The nanobody covered a surface of the Enterobacterales DNA gyrase inhibitor formed by a helical stretch near the N-terminus, aromatic side chains from neighboring strands, and loops rich in acidic residues. No binding measurements entered this work: structures and outcomes alike were computed.

Target sequence: MEMIVEQRAERIFAGIRMVGPLDQNVGVGFQKLYQWIDNNKVDENGDWIAIYYDNPEEVPPEEMRVDTAITVEPDFVLPANSEGVRIDTLKGGLYAVAQAHVEDGDFGRPWMEFFNEVLPRSGYVPINAPCFEKYHNDGTESGIWDFEMCVPVQKA

Starting nanobody: EVQLVESGGGLVQPGGSLRLSCAASGFTFSKYWMSWVRQAPGKGLEWIGRIALGGRANYNPSLESLVTISRDNSKNTLYLQMNSLRAEDTATYYCARDAFSGPFSRGGNDFDVWGQGTTVTVSS

Modelled complex:
Amino acid sequence: MEMIVEQRAERIFAGIRMVGPLDQNVGVGFQKLYQWIDNNKVDENGDWIAIYYDNPEEVPPEEMRVDTAITVEPDFVLPANSEGVRIDTLKGGLYAVAQAHVEDGDFGRPWMEFFNEVLPRSGYVPINAPCFEKYHNDGTESGIWDFEMCVPVQKA
Amino acid sequence: EVQLVESGGGLVQPGGSLRLSCAASGFTFSKYWMSWVRQAPGKGLEWIGRIALGGRANYNPSLESLVTISRDNSKNTLYLQMNSLRAEDTATYYCARDAFSGPFSRGGNDFDVWGQGTTVTVSS
């Protein structure tokens, strides 16, 4: 797994917060987000992201927080019928970025390799800010997922 | 009325093969991830695998060499091919619909519709 470190710009997103087991809640969250996008004719051209707020080693599965989201333009205004959707900011800064490819439904394995093997050897350490996945494709049809894993970092 | 109906179960000899079918009706089959699950007598449910809309399957690693899941969206039918069957594969086999559909559906173990099951008995 190759890792790069690069400066990322701040992003504005529209997202739905889910609390609970991630293996269910990421799918549920995106289903709700898509329904909102379709109902309100929101521009689908943004980046699709899942934003993770909690360390699974410190937080029980039933308390894990994820935002399932699409990036929006800074001047985006929530439509009137947007219950459960929030506008928030994905902070700019220095990120460690690695690519993931999943064909077997195990989304955890690339994250484990990134955190346990790649990142510790990089000379960078995670900071206390959310990590995220940015999807290159919607794997719903193919069952094949390509995404980038993004970890906010600072030089060790 | 949303329904799943399994068929193709029966008695098979050890080392034999069997193909199960699951007929879906009352919903847009092509828009859902689907799973096969089995229950041996006196045991809990064991997940066998799931299949994406386009036909790629993910399997329970302990069963991956023994089973193949496929679907025909034009016939609203899910299939389970089982090979080299053993007595321990004796079970009721269920098809199940993933509870969620739409973009970024990743498949899971949350099923909202179940069939009644078909029984496979592996015995000499």

Numbering is sequential along each chain and follows no antibody scheme. In the starting model, the binder's CDR2 lay against the target loops around Glu103 and Glu141, while CDR3 spanned the helix, the aromatic residues and the loop at Thr140. Each step tested a substitution against the working design, the best variant up to that point.

In step 1, the CDR3 substitution F104G gave a variant predicted to bind far more weakly. Binder Phe104 had nestled among target Phe30, Trp48, Tyr135, Asp138 and Trp145, its backbone hydrogen bonded to Asp138 and Thr140. The glycine variant could not be placed reliably, plausibly because losing the ring left this largely aromatic pocket empty.

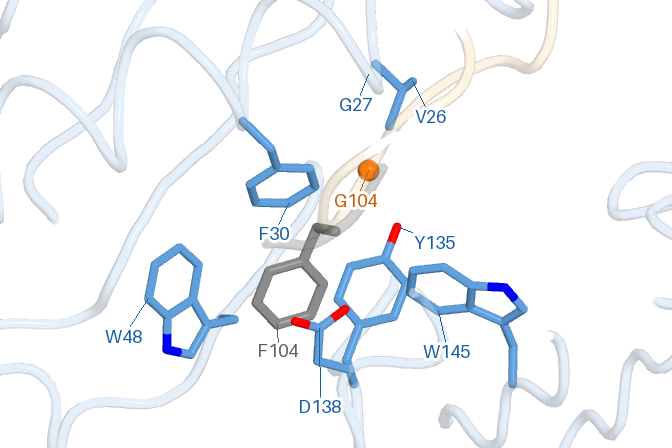
F104G is laid onto the earlier pose near target Phe30, Trp48 and Trp145, with the old residue gray, the new one orange and target residues blue. The close-ups each come from a single predicted structure, whose polar contacts are dashed; a bond that most other predictions lack is treated as absent in the text.

Step 2, F104K, was far inferior by the score. Again no dependable complex emerged. Lysine is long, but its flexible chain and charged tip were probably poor replacements for a flat ring among the target's aromatic side chains.

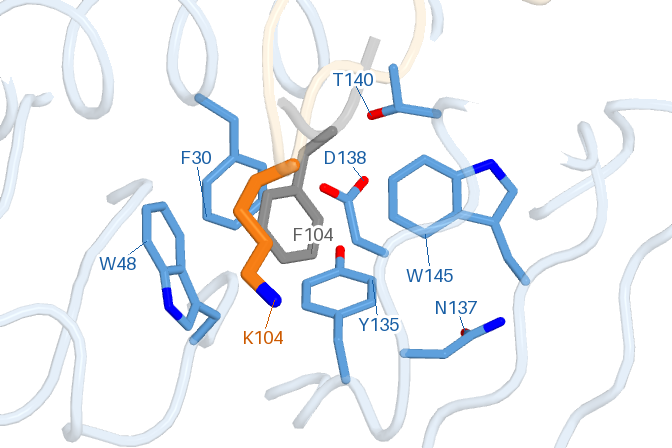
F104K is shown with target Phe30, Trp48, Tyr135 and Trp145.

With P103T in step 3, the nanobody was predicted to bind much more weakly. Binder Pro103 had rested against target Tyr34, whereas the threonine variant had no trustworthy placement. A β-branched residue may have suited the loop's shape poorly, and the starting sequence remained the working design.

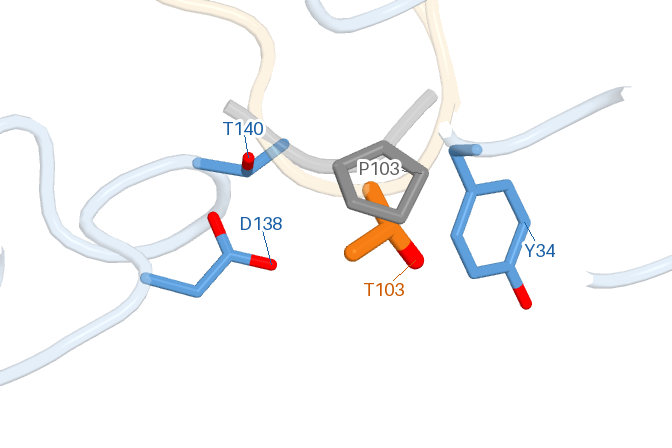
P103T appears beside target Tyr34, Asp138 and Thr140.

Step 4 introduced F100E, which was predicted to bind more tightly and became the working design. Binder Phe100 had lain against target Val28 and Gln31. Glutamate contacted Gly27 and Gln31 and hydrogen bonded to the Val28 backbone, suggesting that this part of the helix favored a polar partner over a bulky ring.

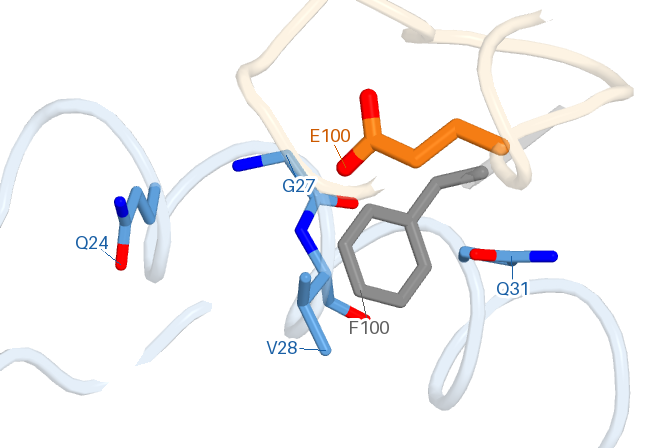
F100E is shown with target Gln24, Gly27, Val28 and Gln31.

S101N, in step 5, was superior by the score and was carried forward. In the working design, binder Ser101 had only grazed target Gln31, whereas Asn101 hydrogen bonded to it, although binder Phe104 lost contact with target Asn137. Because the bond came from the binder's backbone, asparagine may have helped indirectly by adjusting the loop.

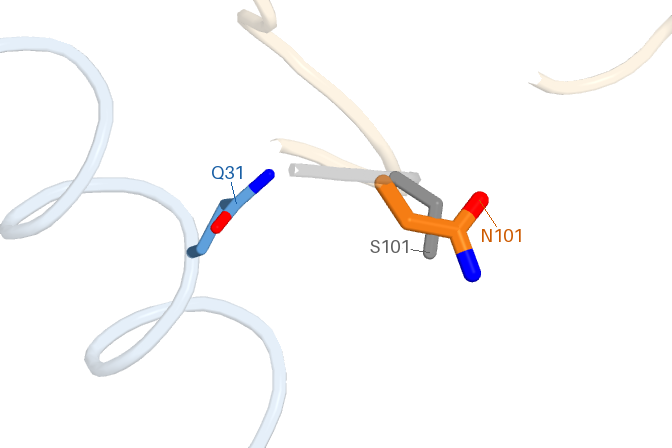
S101N is drawn next to target Gln31.

In step 6, the CDR2 variant R56N was predicted to bind more weakly. Binder Arg56 had stretched along target Glu103, Gly143 and Ile144 and formed a salt bridge with Glu103. Asparagine instead hydrogen bonded to the Glu103 and Gly143 backbones, and binder Glu100 regained its bond to target Val28. These bonds apparently did not make up for the lost charge and reach.

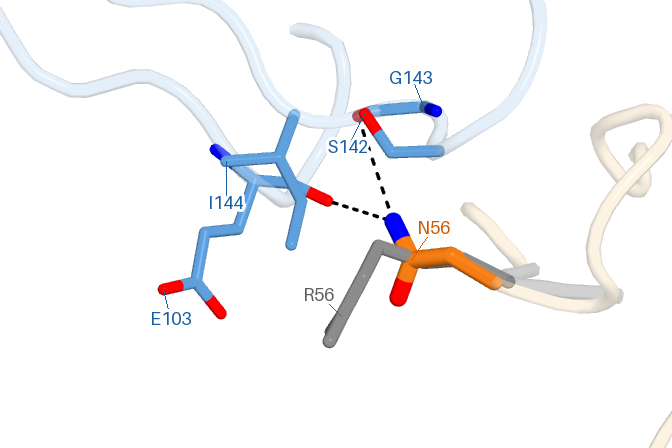
R56N is shown with target Glu103, Ser142, Gly143 and Ile144.

Step 7, P103K, was about level by the score and was not adopted. Lysine kept proline's contact with target Tyr34 and added a salt bridge to Glu44. Elsewhere, binder Phe104 regained target Asn137, while binder Asn101 lost its bond to target Gln31, so gains and losses may have cancelled.

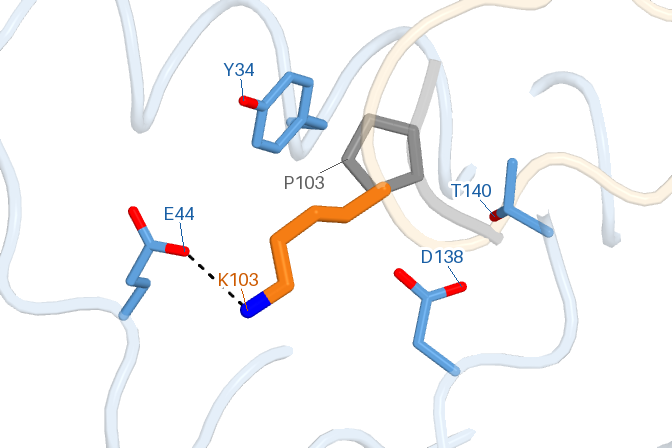
P103K appears with target Tyr34, Glu44, Asp138 and Thr140.

R106Y, tested in step 8, was far inferior by the score. Binder Arg106 had lain against target Val26, Phe107 and Trp145 and hydrogen bonded to Tyr135. The tyrosine variant's position was uncertain, but a rigid, neutral ring probably could not reproduce arginine's combination of a flexible hydrocarbon stem and a positive tip.

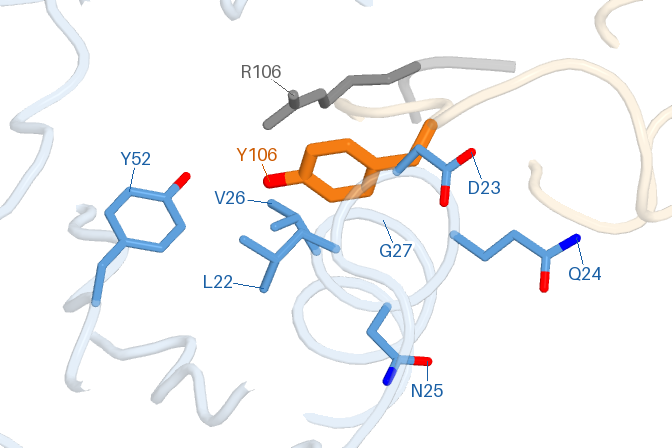
R106Y is laid onto the earlier pose, with target Leu22 through Gly27 and Tyr52.

Step 9 made the substitution N109Y, and the variant was predicted to bind more weakly. Binder Asn109 had scarcely reached target Gln24, whereas tyrosine pressed against Asp23 and Gln24. Binder Trp33, Ala99 and Glu100 also gained interactions with target Thr140, Gln31 and Val28, respectively. The added contacts did not explain the decline.

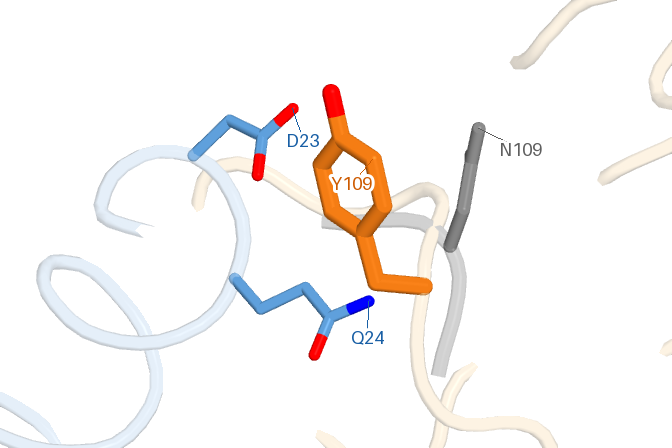
N109Y is drawn beside target Asp23 and Gln24.

In step 10, W33N in CDR1 proved far inferior by the score. Binder Trp33 had leaned on target Gly143, and without it no reliable complex was obtained. Glycine leaves the backbone accessible to a broad ring, and asparagine was probably too small and polar to cover it.

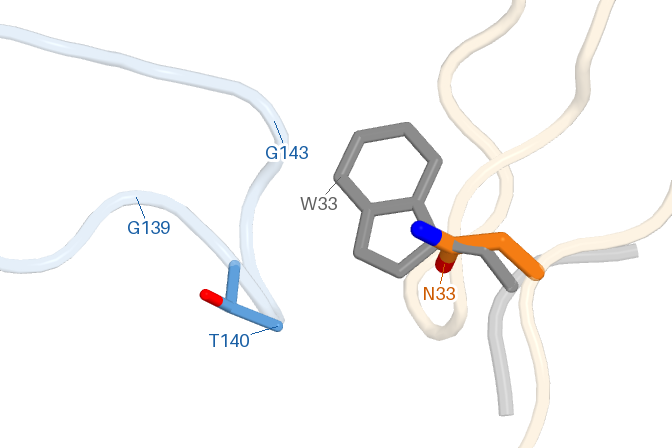
W33N is shown with target Gly139, Thr140 and Gly143.

The G108S variant of step 11 was predicted to bind more tightly and became the working design, retaining F100E and S101N. Binder Gly108 had only brushed target Asp23 and Gln24, while serine settled against Gln24. The small side chain may have filled a gap or made the loop less flexible.

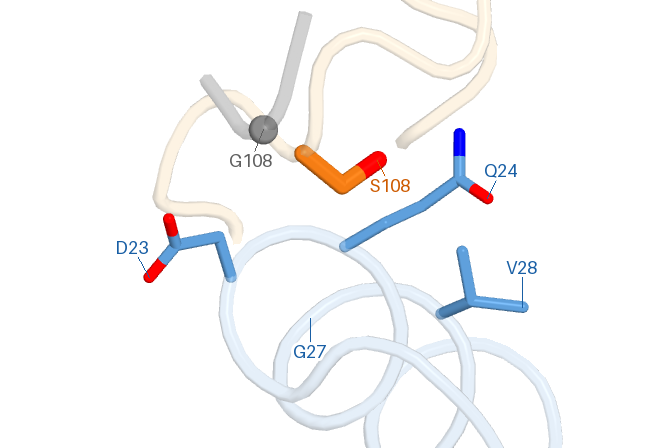
G108S appears with target Asp23, Gln24, Gly27 and Val28.

Step 12, P103M, was inferior by the score. In this working design, binder Pro103 contacted target Tyr34 and made a backbone hydrogen bond to Gln31. Methionine kept Tyr34 and reached Asp138 but lost that bond. It may have given up proline's rigidity without the compensating salt bridge that lysine had supplied.

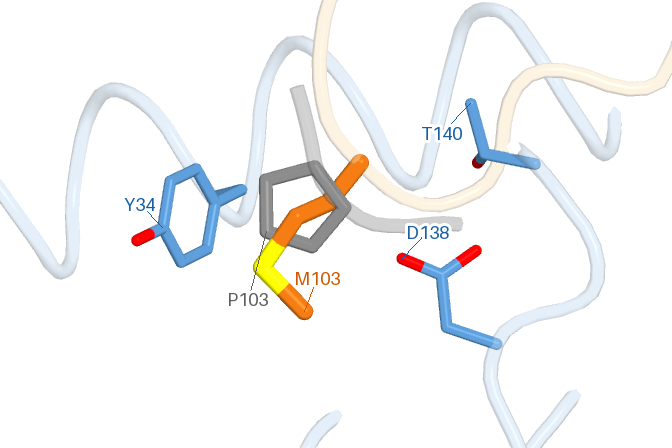
P103M is shown with target Tyr34, Asp138 and Thr140.

With F104H in step 13, the binder was predicted to bind far more weakly. Phenylalanine's pocket contacts and backbone bonds disappeared, and histidine instead met target Val26 and Phe107 and hydrogen bonded to Tyr52 and Glu133. Binder Glu100 also lost contact with target Gln31. The shift suggested that a smaller, more polar ring could not hold the original arrangement.

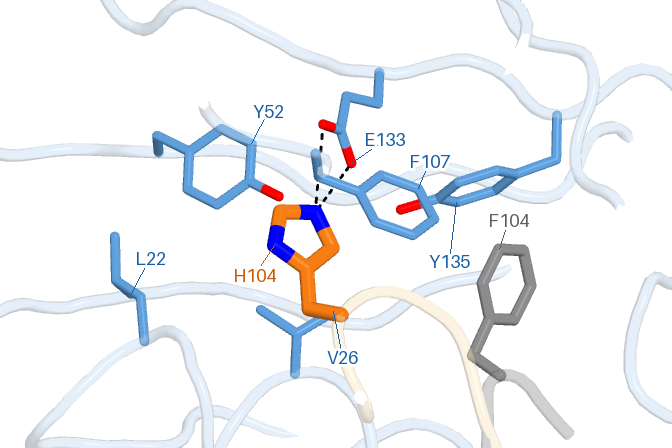
F104H is shown with the old binder laid onto the new pose, near target Val26, Tyr52, Phe107 and Glu133.

S108D, in step 14, was far inferior by the score. Aspartate preserved serine's contact with target Gln24 and added a hydrogen bond to the Gly27 backbone, so the contacts alone did not account for the loss. One possibility was the cost of placing a negative charge near target Asp23 and binder Glu100.

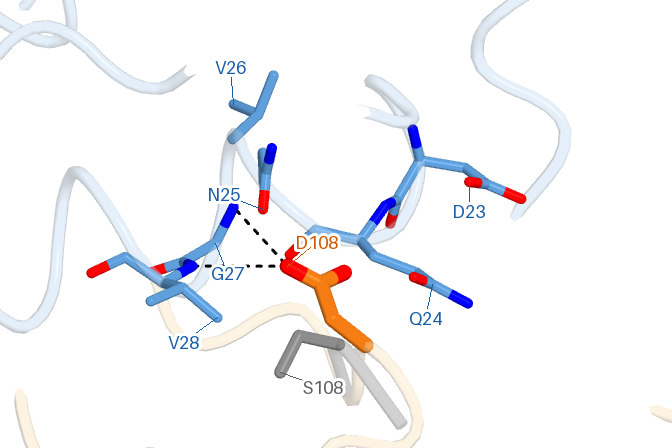
S108D is drawn with target Asp23 through Val28.

Step 15 tested W33L, which was predicted to bind much more weakly. By then, binder Trp33 both covered target Gly143 and hydrogen bonded to the Thr140 backbone. Leucine offers neither a flat ring nor a side-chain donor, and the variant could not be positioned with confidence. Hydrophobicity alone therefore seemed insufficient here.

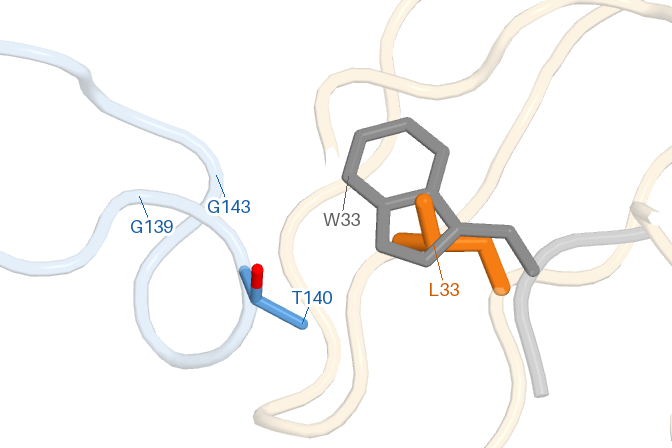
W33L appears beside target Gly139, Thr140 and Gly143.

In step 16, E100Y was inferior by the score. Binder Glu100 had contacted target Gly27 and Gln31, whereas tyrosine lay against Phe30, Gln31 and Tyr34. Binder Trp33 gained packing with target Thr140, and binder Arg106 gained a salt bridge to target Glu133 and a hydrogen bond to Tyr135. These gains left the result unexplained, though it echoed the earlier preference for glutamate over phenylalanine.

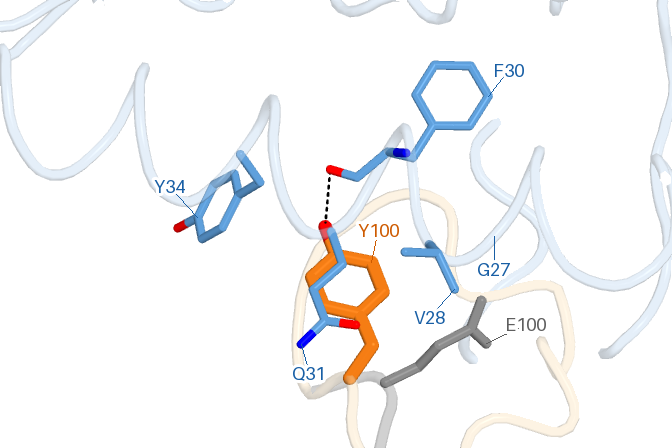
E100Y is shown with target Gly27, Phe30, Gln31 and Tyr34.

The F104Y variant of step 17 was predicted to bind about as tightly as the working design, which stayed unchanged. Tyrosine preserved phenylalanine's pocket contacts and backbone bonds and also touched target Asn137. The shared six-membered ring appeared to be what mattered, with the hydroxyl merely tolerated.

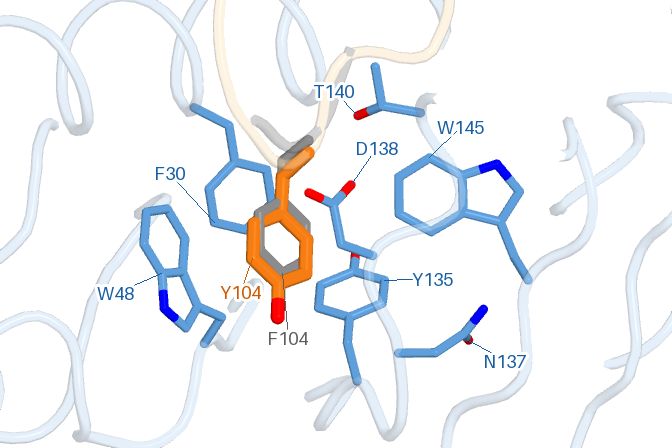
F104Y is drawn among target Phe30, Trp48, Tyr135, Asn137 and Trp145.

Step 18, R56K, was inferior by the score. Lysine retained arginine's packing with target Glu103, Gly143 and Ile144 and the Glu103 salt bridge, but lost a hydrogen bond to the Ser142 backbone. Binder Arg106 meanwhile regained its bond to target Tyr135. Together with R56N, this suggested that the guanidinium group contributed more than charge alone.

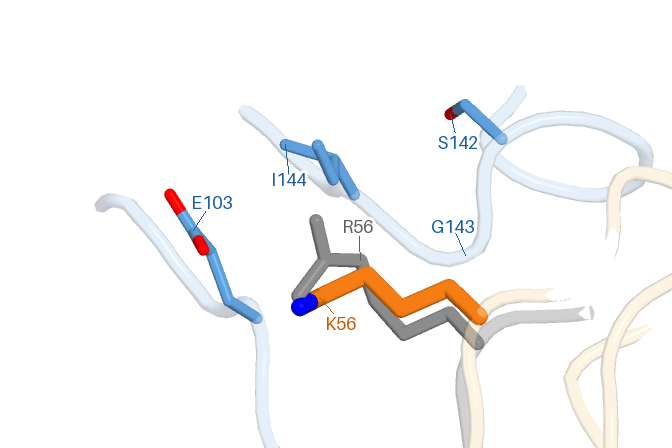
R56K appears with target Glu103, Ser142, Gly143 and Ile144.

The best design overall was that of step 11, carrying F100E, S101N and G108S. It was predicted to bind far more tightly than the start, and its interface was modelled with confidence.

Final nanobody: EVQLVESGGGLVQPGGSLRLSCAASGFTFSKYWMSWVRQAPGKGLEWIGRIALGGRANYNPSLESLVTISRDNSKNTLYLQMNSLRAEDTATYYCARDAENGPFSRGSNDFDVWGQGTTVTVSS

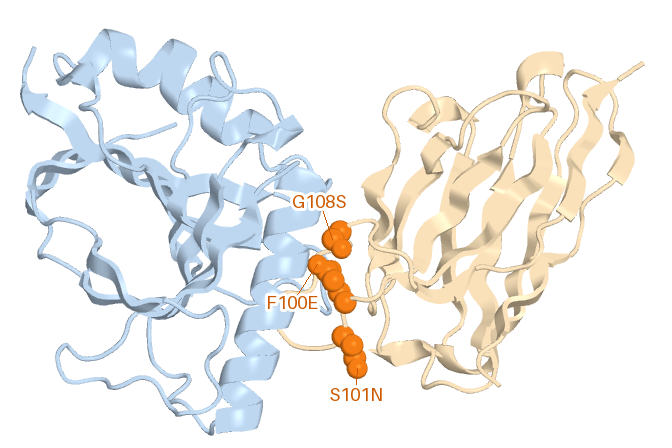
The whole final complex is shown with the target pale blue, the binder pale orange and the side chains that differ from the start as orange spheres.

The predictions favored a binder anchored by phenylalanine or tyrosine at position 104, in the target pocket lined by Phe30, Trp48, Tyr135 and Trp145. Around that anchor they favored binder Arg106 against target Val26, Phe107 and Trp145, binder Trp33 over target Gly143, and binder Arg56 paired with target Glu103. Along the target helix they preferred polar binder residues, namely Glu100, Asn101 and a small, neutral Ser108, with proline or lysine at 103 beside target Tyr34. They disfavored glycine, lysine or histidine at binder position 104, every tested replacement of Trp33, Arg56 and Arg106, the aromatic rings tried at 100 and 109, threonine or methionine at 103, and aspartate at 108. Additional contacts did not by themselves mean tighter predicted binding on this surface.